The target was the DUF6894 domain-containing protein from unclassified Devosia.

Target sequence: MPRFFFDISEDDKTVVDPDGHELPSVQKAHEEAVRTTSELSMDTACTTKAHAVKVAVSDASHHLICTTNVSFDPGEIDI

Starting binder sequence: SKKSLKSFKDVPKSLRPFADIFEEEGIEVDELEELYEKAKDKNDVGDIISIAKEVFGEDFADKLEKLAEKQSDVTFILRFRYFLVLLLD

Modelled complex:
């Protein structure tokens, strides 16, 4: 099975996936990235600060396959 | 730039299920280094659970395994690694 690497970024912090995961297809890797981004982004709606969560998926050749992200803009207080 | 989180209370709400297990077992943030160093490069849930049992015992490992069963293996591994990095890095 092909191996995919999932790097997670939240604002200015990045967690690199050192070993990756064997998954049967690009479609499955994309599904896991979406699921993980969705699970991590649940906090974004509970803050007054702009916030973004991103999962970047690459293959064993370091080719970027997809990037899944959610960003939150809480707006500004109008005076 | 932000430094590592100092308390389980600072963990994002999406990761509270992980923090709750540590708090229930009376494990402090400063006790996580061994678990992190042994588990940080594992891509198998079974290996992570075995390490958790070795480091913190069977009751902790059972709770973590139940949490892992509620999601896909990949999602669990990615979320758990991210949780540990937030607390230690």
């Amino acid at each position: 099975m092909p191996r995919f690497f999932f790097d997670i970024s939240e604002d200015d912090k990045t967690v690199v996936d050192p070993d990756g995961h064997e998954l049967p297809s690009v479609q499955k890797a994309h599904e896991e990235a979406v699921r993980t981004t969705s699970e991590l982004s649940m906090d974004t709606a509970c803050t007054t600060k702009a916030h973004a969560v991103k999962v970047a998926v690459s293959d064993a050749s370091h080719h970027l396959i997809c990037t899944t992200n959610v960003s939150f803009d809480p707006g500004e207080i109008d005076i | 730039s932000k430094k590592s989180l100092k308390s389980f209370k600072d963990v994002p709400k999406s990761l509270r299920p992980f923090a709750d297990i540590f708090e229930e077992e009376g494990i402090e943030v400063d006790e996580l280094e061994e678990l992190y160093e042994k588990a940080k490069d594992k891509n198998d849930v079974g290996d992570i659970i075995s390490i958790a049992k070795e480091v913190f015992g069977e009751d902790f490992a059972d709770k973590l395994e139940k949490l892992a069963e509620k999601q896909s293996d990949v999602t669990f591994i990615l979320r758990f690694r991210y949780f540990l990095v937030l607390l230690l890095d």

All structures and binding effects described here came from computation, not measurement.

## Round 1: K13D

K13D was predicted to bind about as well as the starting sequence. In this binder loop, lysine had made a backbone hydrogen bond to target D43 and rested against C46. Aspartate hydrogen-bonded to the backbone of target A45 but lay against the similarly charged D43, so gains and costs may have cancelled. The substitution was not kept.

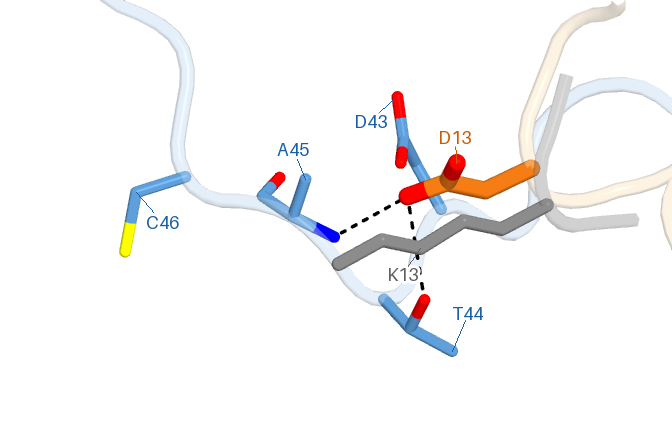
K13D beside target D43, T44, A45 and C46, with the old side chain gray, the new one orange and target residues blue. Here and below, any dashes link polar atoms that lie close in one sampled model; some don't hold up in repeat predictions, and the text doesn't count them.

## Round 2: S14Y

The S14Y variant was expected to bind more weakly than the parent sequence, the best design so far. The loop serine had touched target L40 and made a backbone hydrogen bond to D43. The variant could not be placed reliably, so crowding by the larger ring was only a possible explanation.

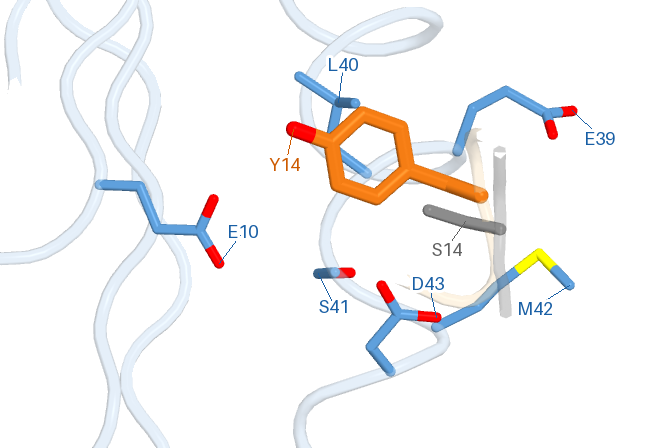
S14Y laid onto the parent's pose, near target E10, L40 and D43.

## Round 3: S14M+T75Y

S14M+T75Y gave a binder modelled as looser than the parent sequence. T75, on binder helix 5, had hydrogen-bonded to target E32 and leaned on R35. Both substitutions put bulk where a small hydroxyl-bearing residue had met the target, but the binding arrangement was uncertain, and neither could be blamed alone.

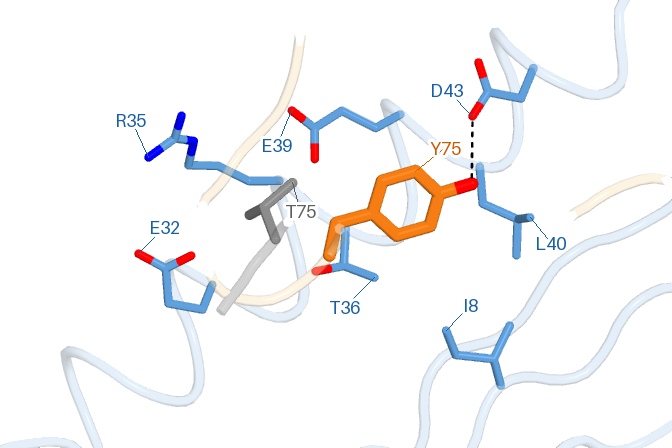
T75Y with surrounding target residues, including E32, R35, T36 and E39.

## Round 4: L15E

L15E was computed to be neutral for binding and was set aside. The loop leucine had packed against target L40, whereas glutamate only grazed it, suggesting that this hydrophobic contact contributed little.

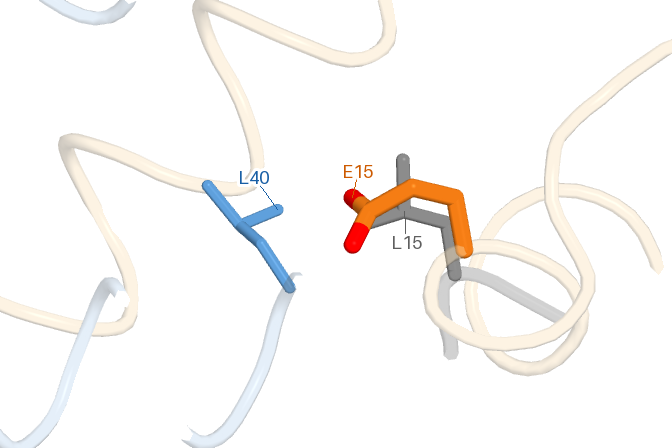
L15E beside target L40.

## Round 5: S1K

According to the prediction, S1K made the binder no better or worse at holding the target. Neither residue at the binder's N-terminus made a lasting contact. Elsewhere, binder K13 lost its hydrogen bond to target D43, and binder R81 its packing against target P18, without evident cost. The parent sequence stayed.

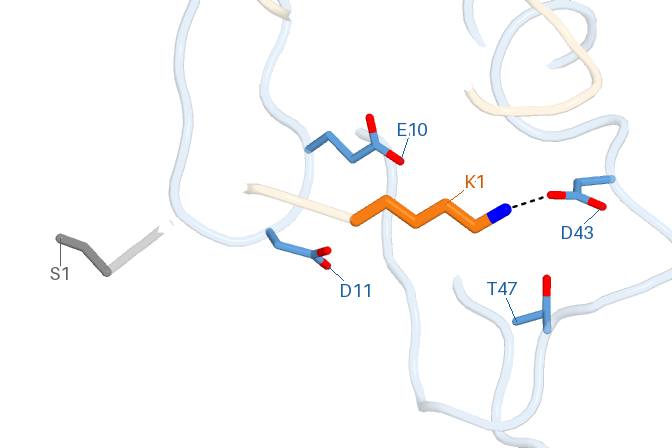
S1K, with the old binder laid onto the new pose, and target E10, D11, D43 and T47.

## Round 6: K13D+Q71S

In the structural model, K13D+Q71S increased binding, and the pair entered the parent sequence. Binder loop residue Q71 had lacked a steady partner, while serine hydrogen-bonded to target E39. Binder D13 traded the lysine's contacts for hydrogen bonds to target T44 and the A45 backbone, despite lying against the acidic D43. Binder T75 also gained packing against target T36. Since K13D alone had been neutral, Q71S probably made the difference, by itself or together with D13.

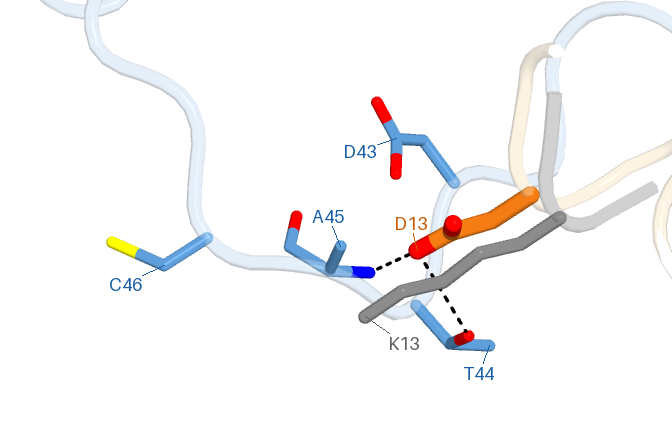
K13D with target D43, T44, A45 and C46.

## Round 7: R81K

R81K was predicted to bind less well than the new parent sequence. From helix 5, arginine had lain across target V15 and P18 and formed a salt bridge with D17. Lysine kept the charge but held none of these contacts, perhaps lacking the reach and broad guanidinium group. New contacts from binder P12 and S14 to target E10 apparently did not compensate.

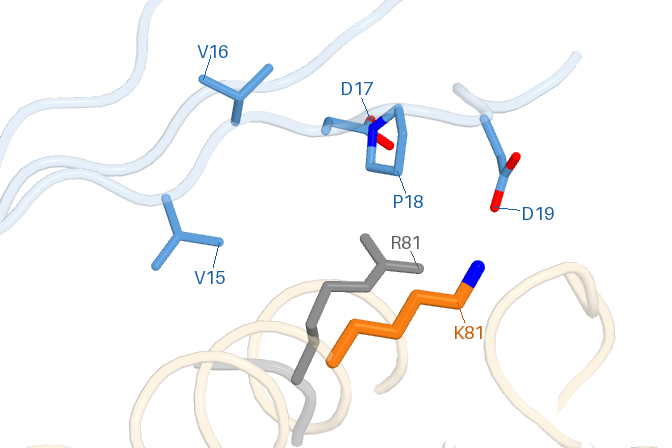
R81K beside the target stretch from V15 to D19.

## Round 8: I77T+R81D

Weaker binding than the parent sequence was expected of I77T+R81D. On helix 5, I77 had rested on target H21, which threonine scarcely reached. Aspartate lost the arginine's contacts with target V15, D17 and P18 and brought negative charge toward an acidic stretch. Binder V74 also left target F6. Either substitution could have been responsible.

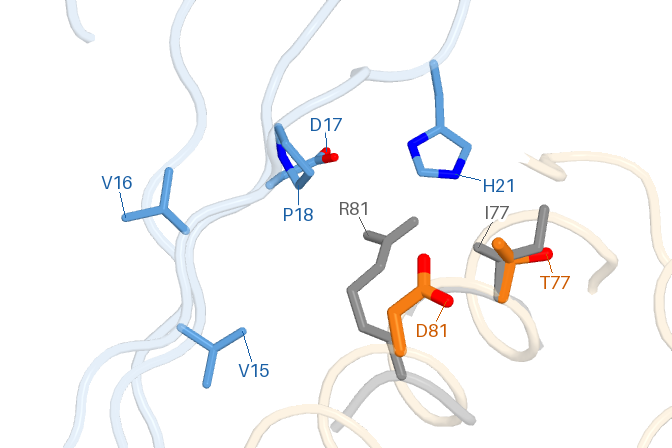
I77T+R81D with target V15, D17, P18 and H21.

## Round 9: S72Q

With S72Q, the modelled grip was looser than that of the parent sequence. This loop serine had hydrogen-bonded to target E32, whereas glutamine lay against R35. Binder S71, V74 and T75 also lost contacts with target E39, F6 and T36, respectively, suggesting that the longer side chain unsettled the start of helix 5.

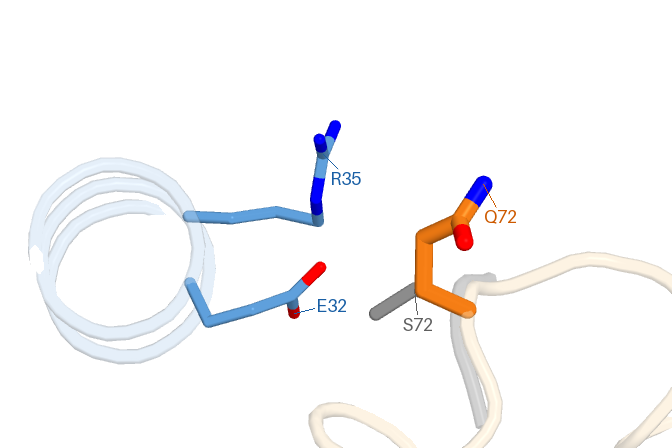
S72Q with target E32 and R35.

## Round 10: D41N+Y82E

D41N+Y82E was a large predicted loss for binding. Binder loop residue D41 had sat near the like-charged target D19. Y82, on helix 5, had packed against target I8, E10, V15 and L40 and hydrogen-bonded to E10. No reliable pose emerged for the variant. Replacing that ring with an acid beside E10 seemed the likelier cause, although the substitutions were not separated.

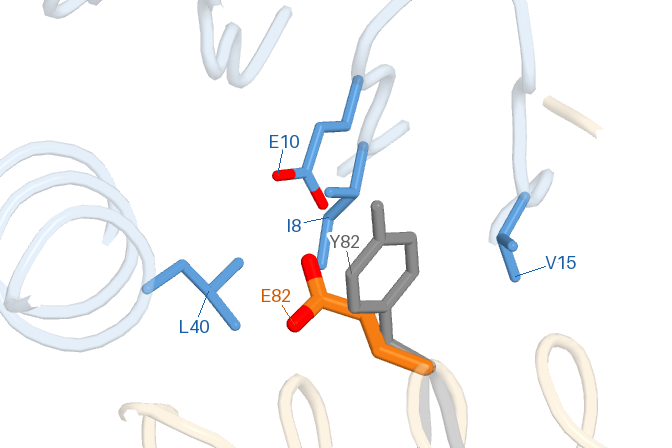
Y82E laid onto the parent's pose, among target I8, E10, V15 and L40.

## Round 11: R79K

By the prediction, R79K made the binder better at holding the target, and it was carried forward. Arginine and lysine at this helix 5 position both packed against target E39 and L40 and formed a salt bridge with E39, so the contacts did not explain the gain.

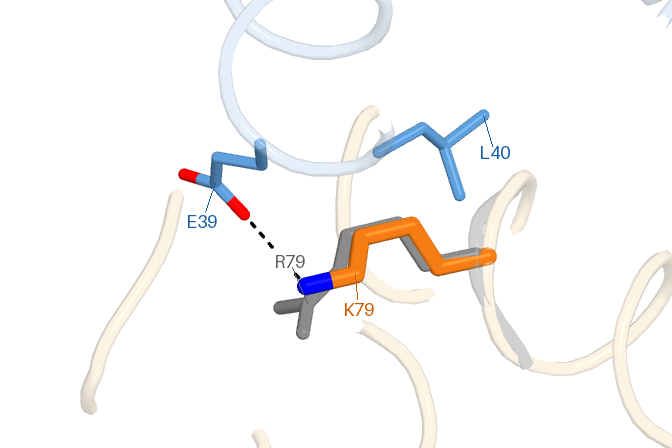
R79K beside target E39 and L40.

## Round 12: P17K

According to the structural model, P17K increased binding, and it joined the parent sequence. Proline, in binder helix 1, had made no stable contact, whereas lysine formed a salt bridge with target D43, a plausible source of the gain on this acidic surface.

The pose also shifted. Binder P12 and S14 engaged target E10, and binder D13 settled against target T44, away from the charge of D43. Binder L15 lost its packing against target L40, and binder S14 its hydrogen bond to that residue's backbone.

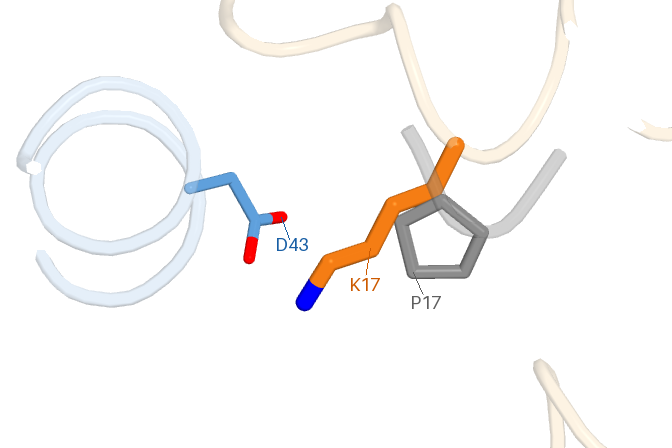
P17K with target D43.

## Round 13: Y82F

Y82F was predicted to bind far less well than the parent sequence. Phenylalanine still lay against target I8, E10 and V15, but lost the hydrogen bond to E10 and the contact with L40. Binder Y36 and K40 also let go of target D19, though some contacts formed elsewhere. Because only a hydroxyl had been removed, its bond to E10 appeared to anchor the interface.

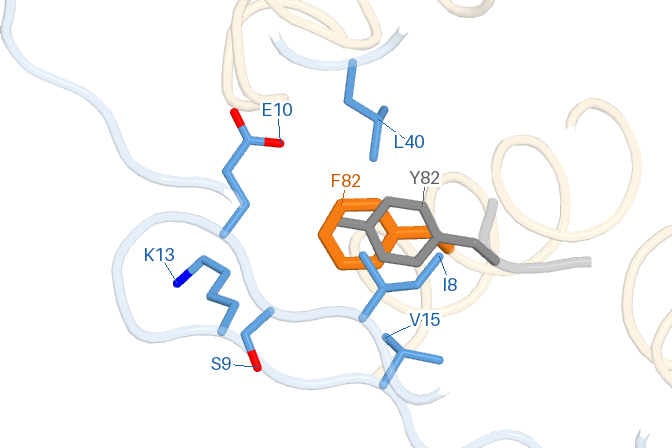
Y82F among target I8, E10, V15 and L40.

## Round 14: S14M+K79N

The S14M+K79N variant was expected to bind far more weakly than the parent sequence. Methionine gave up the serine's contacts with target E10 and L40 for packing and a backbone hydrogen bond with E39. Asparagine still touched target L40, but replaced the lysine's salt bridges to E39 and D43 with a hydrogen bond to E39. The pose shifted, taking binder P12 from target E10 to L40, M42 and H51. Added bulk and lost charge could each have contributed.

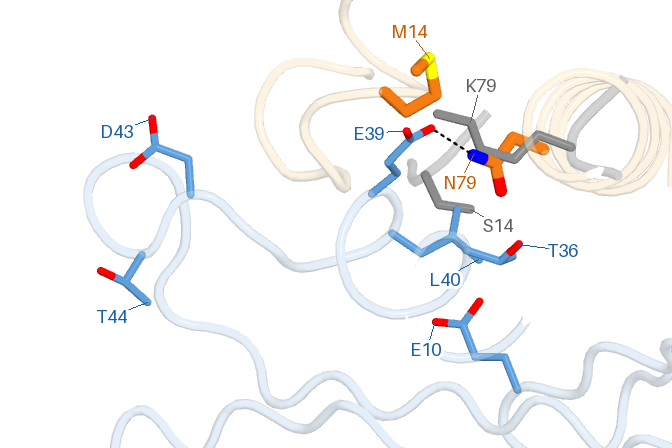
S14M+K79N with target E10, E39, L40 and D43.

## Round 15: R81K

R81K gave a binder modelled as on par with the parent sequence, and it was not adopted. By now, arginine only hydrogen-bonded to the backbone of target G20, and lysine brushed G20 and H21. Unlike in round 7, there was no salt bridge with target D17 to lose, which probably accounted for the different outcome.

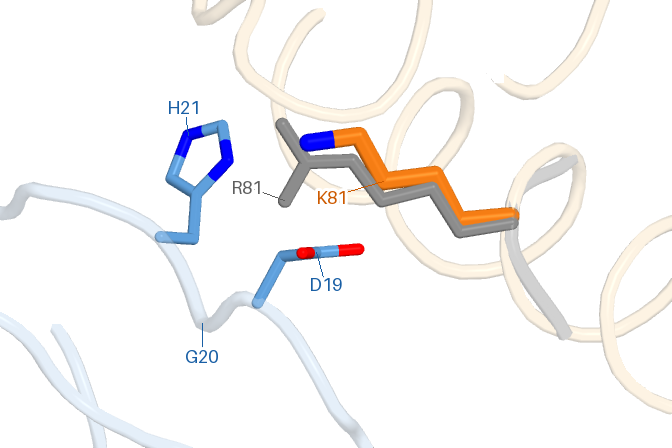
R81K near target D19, G20 and H21.

## Round 16: D89N

D89N was neutral for predicted binding, leaving the parent sequence in place. Neither side chain at the binder's C-terminus engaged the target consistently, so the charge was presumably too remote to matter.

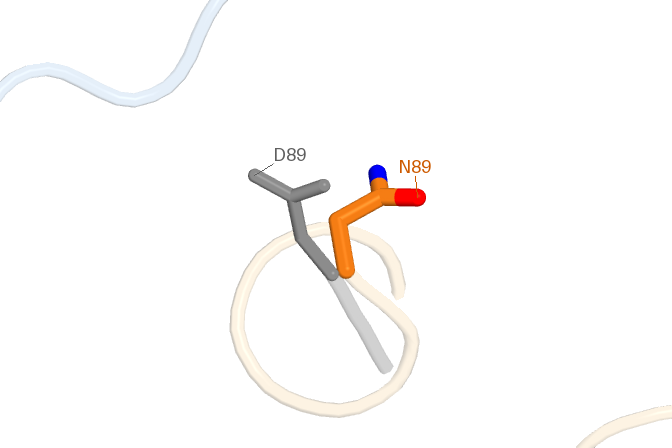
D89N, with no target residue close enough to be drawn.

## Round 17: N43I+R81V

According to the prediction, N43I+R81V held the target about as well as the parent sequence, and it was not kept. Binder loop residue N43 had hydrogen-bonded to and rested on target H21, and isoleucine lost both contacts. Valine gave up the arginine's bond to target G20 and just reached P18. Binder L78 replaced I77 against target H21, possibly offsetting some of these losses.

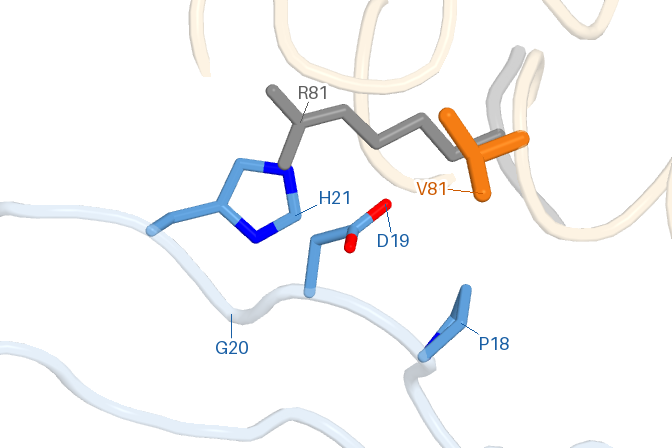
R81V near target P18, D19, G20 and H21.

## The final design and what the target wanted

The best design was that of round 12, carrying K13D+P17K+Q71S+R79K. It was predicted to bind far better than the start, with a confidently modelled interface.

Final binder sequence: SKKSLKSFKDVPDSLRKFADIFEEEGIEVDELEELYEKAKDKNDVGDIISIAKEVFGEDFADKLEKLAEKSSDVTFILKFRYFLVLLLD

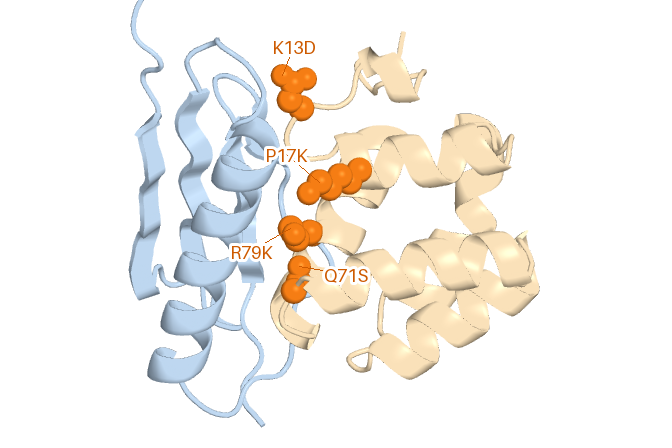
The final complex, with the target pale blue, the binder pale orange and side chains that differ from the start as orange spheres.

The predictions favored an interface built on binder helix 5, above all a tyrosine at 82, with its ring against target I8, V15 and L40 and its hydroxyl bonded to E10. Binder V74, I77, L78, V85 and L86 supplied hydrophobic packing, though none was tested alone. Small hydroxyl-bearing residues at binder positions 71, 72 and 75 suited target E39 and E32, while lysines at 17 and 79 complemented the acidic patch of target D43 and E39.

The predictions disfavored removing the hydroxyl from binder Y82 or enlarging S14 or S72. Paired substitutions also cautioned, less directly, against bulk at 75, loss of charge at 79 and acids at 81 or 82. The binder's termini and L15 tolerated the changes tried, while arginine at 81 appeared to matter only in the pose where it reached target D17.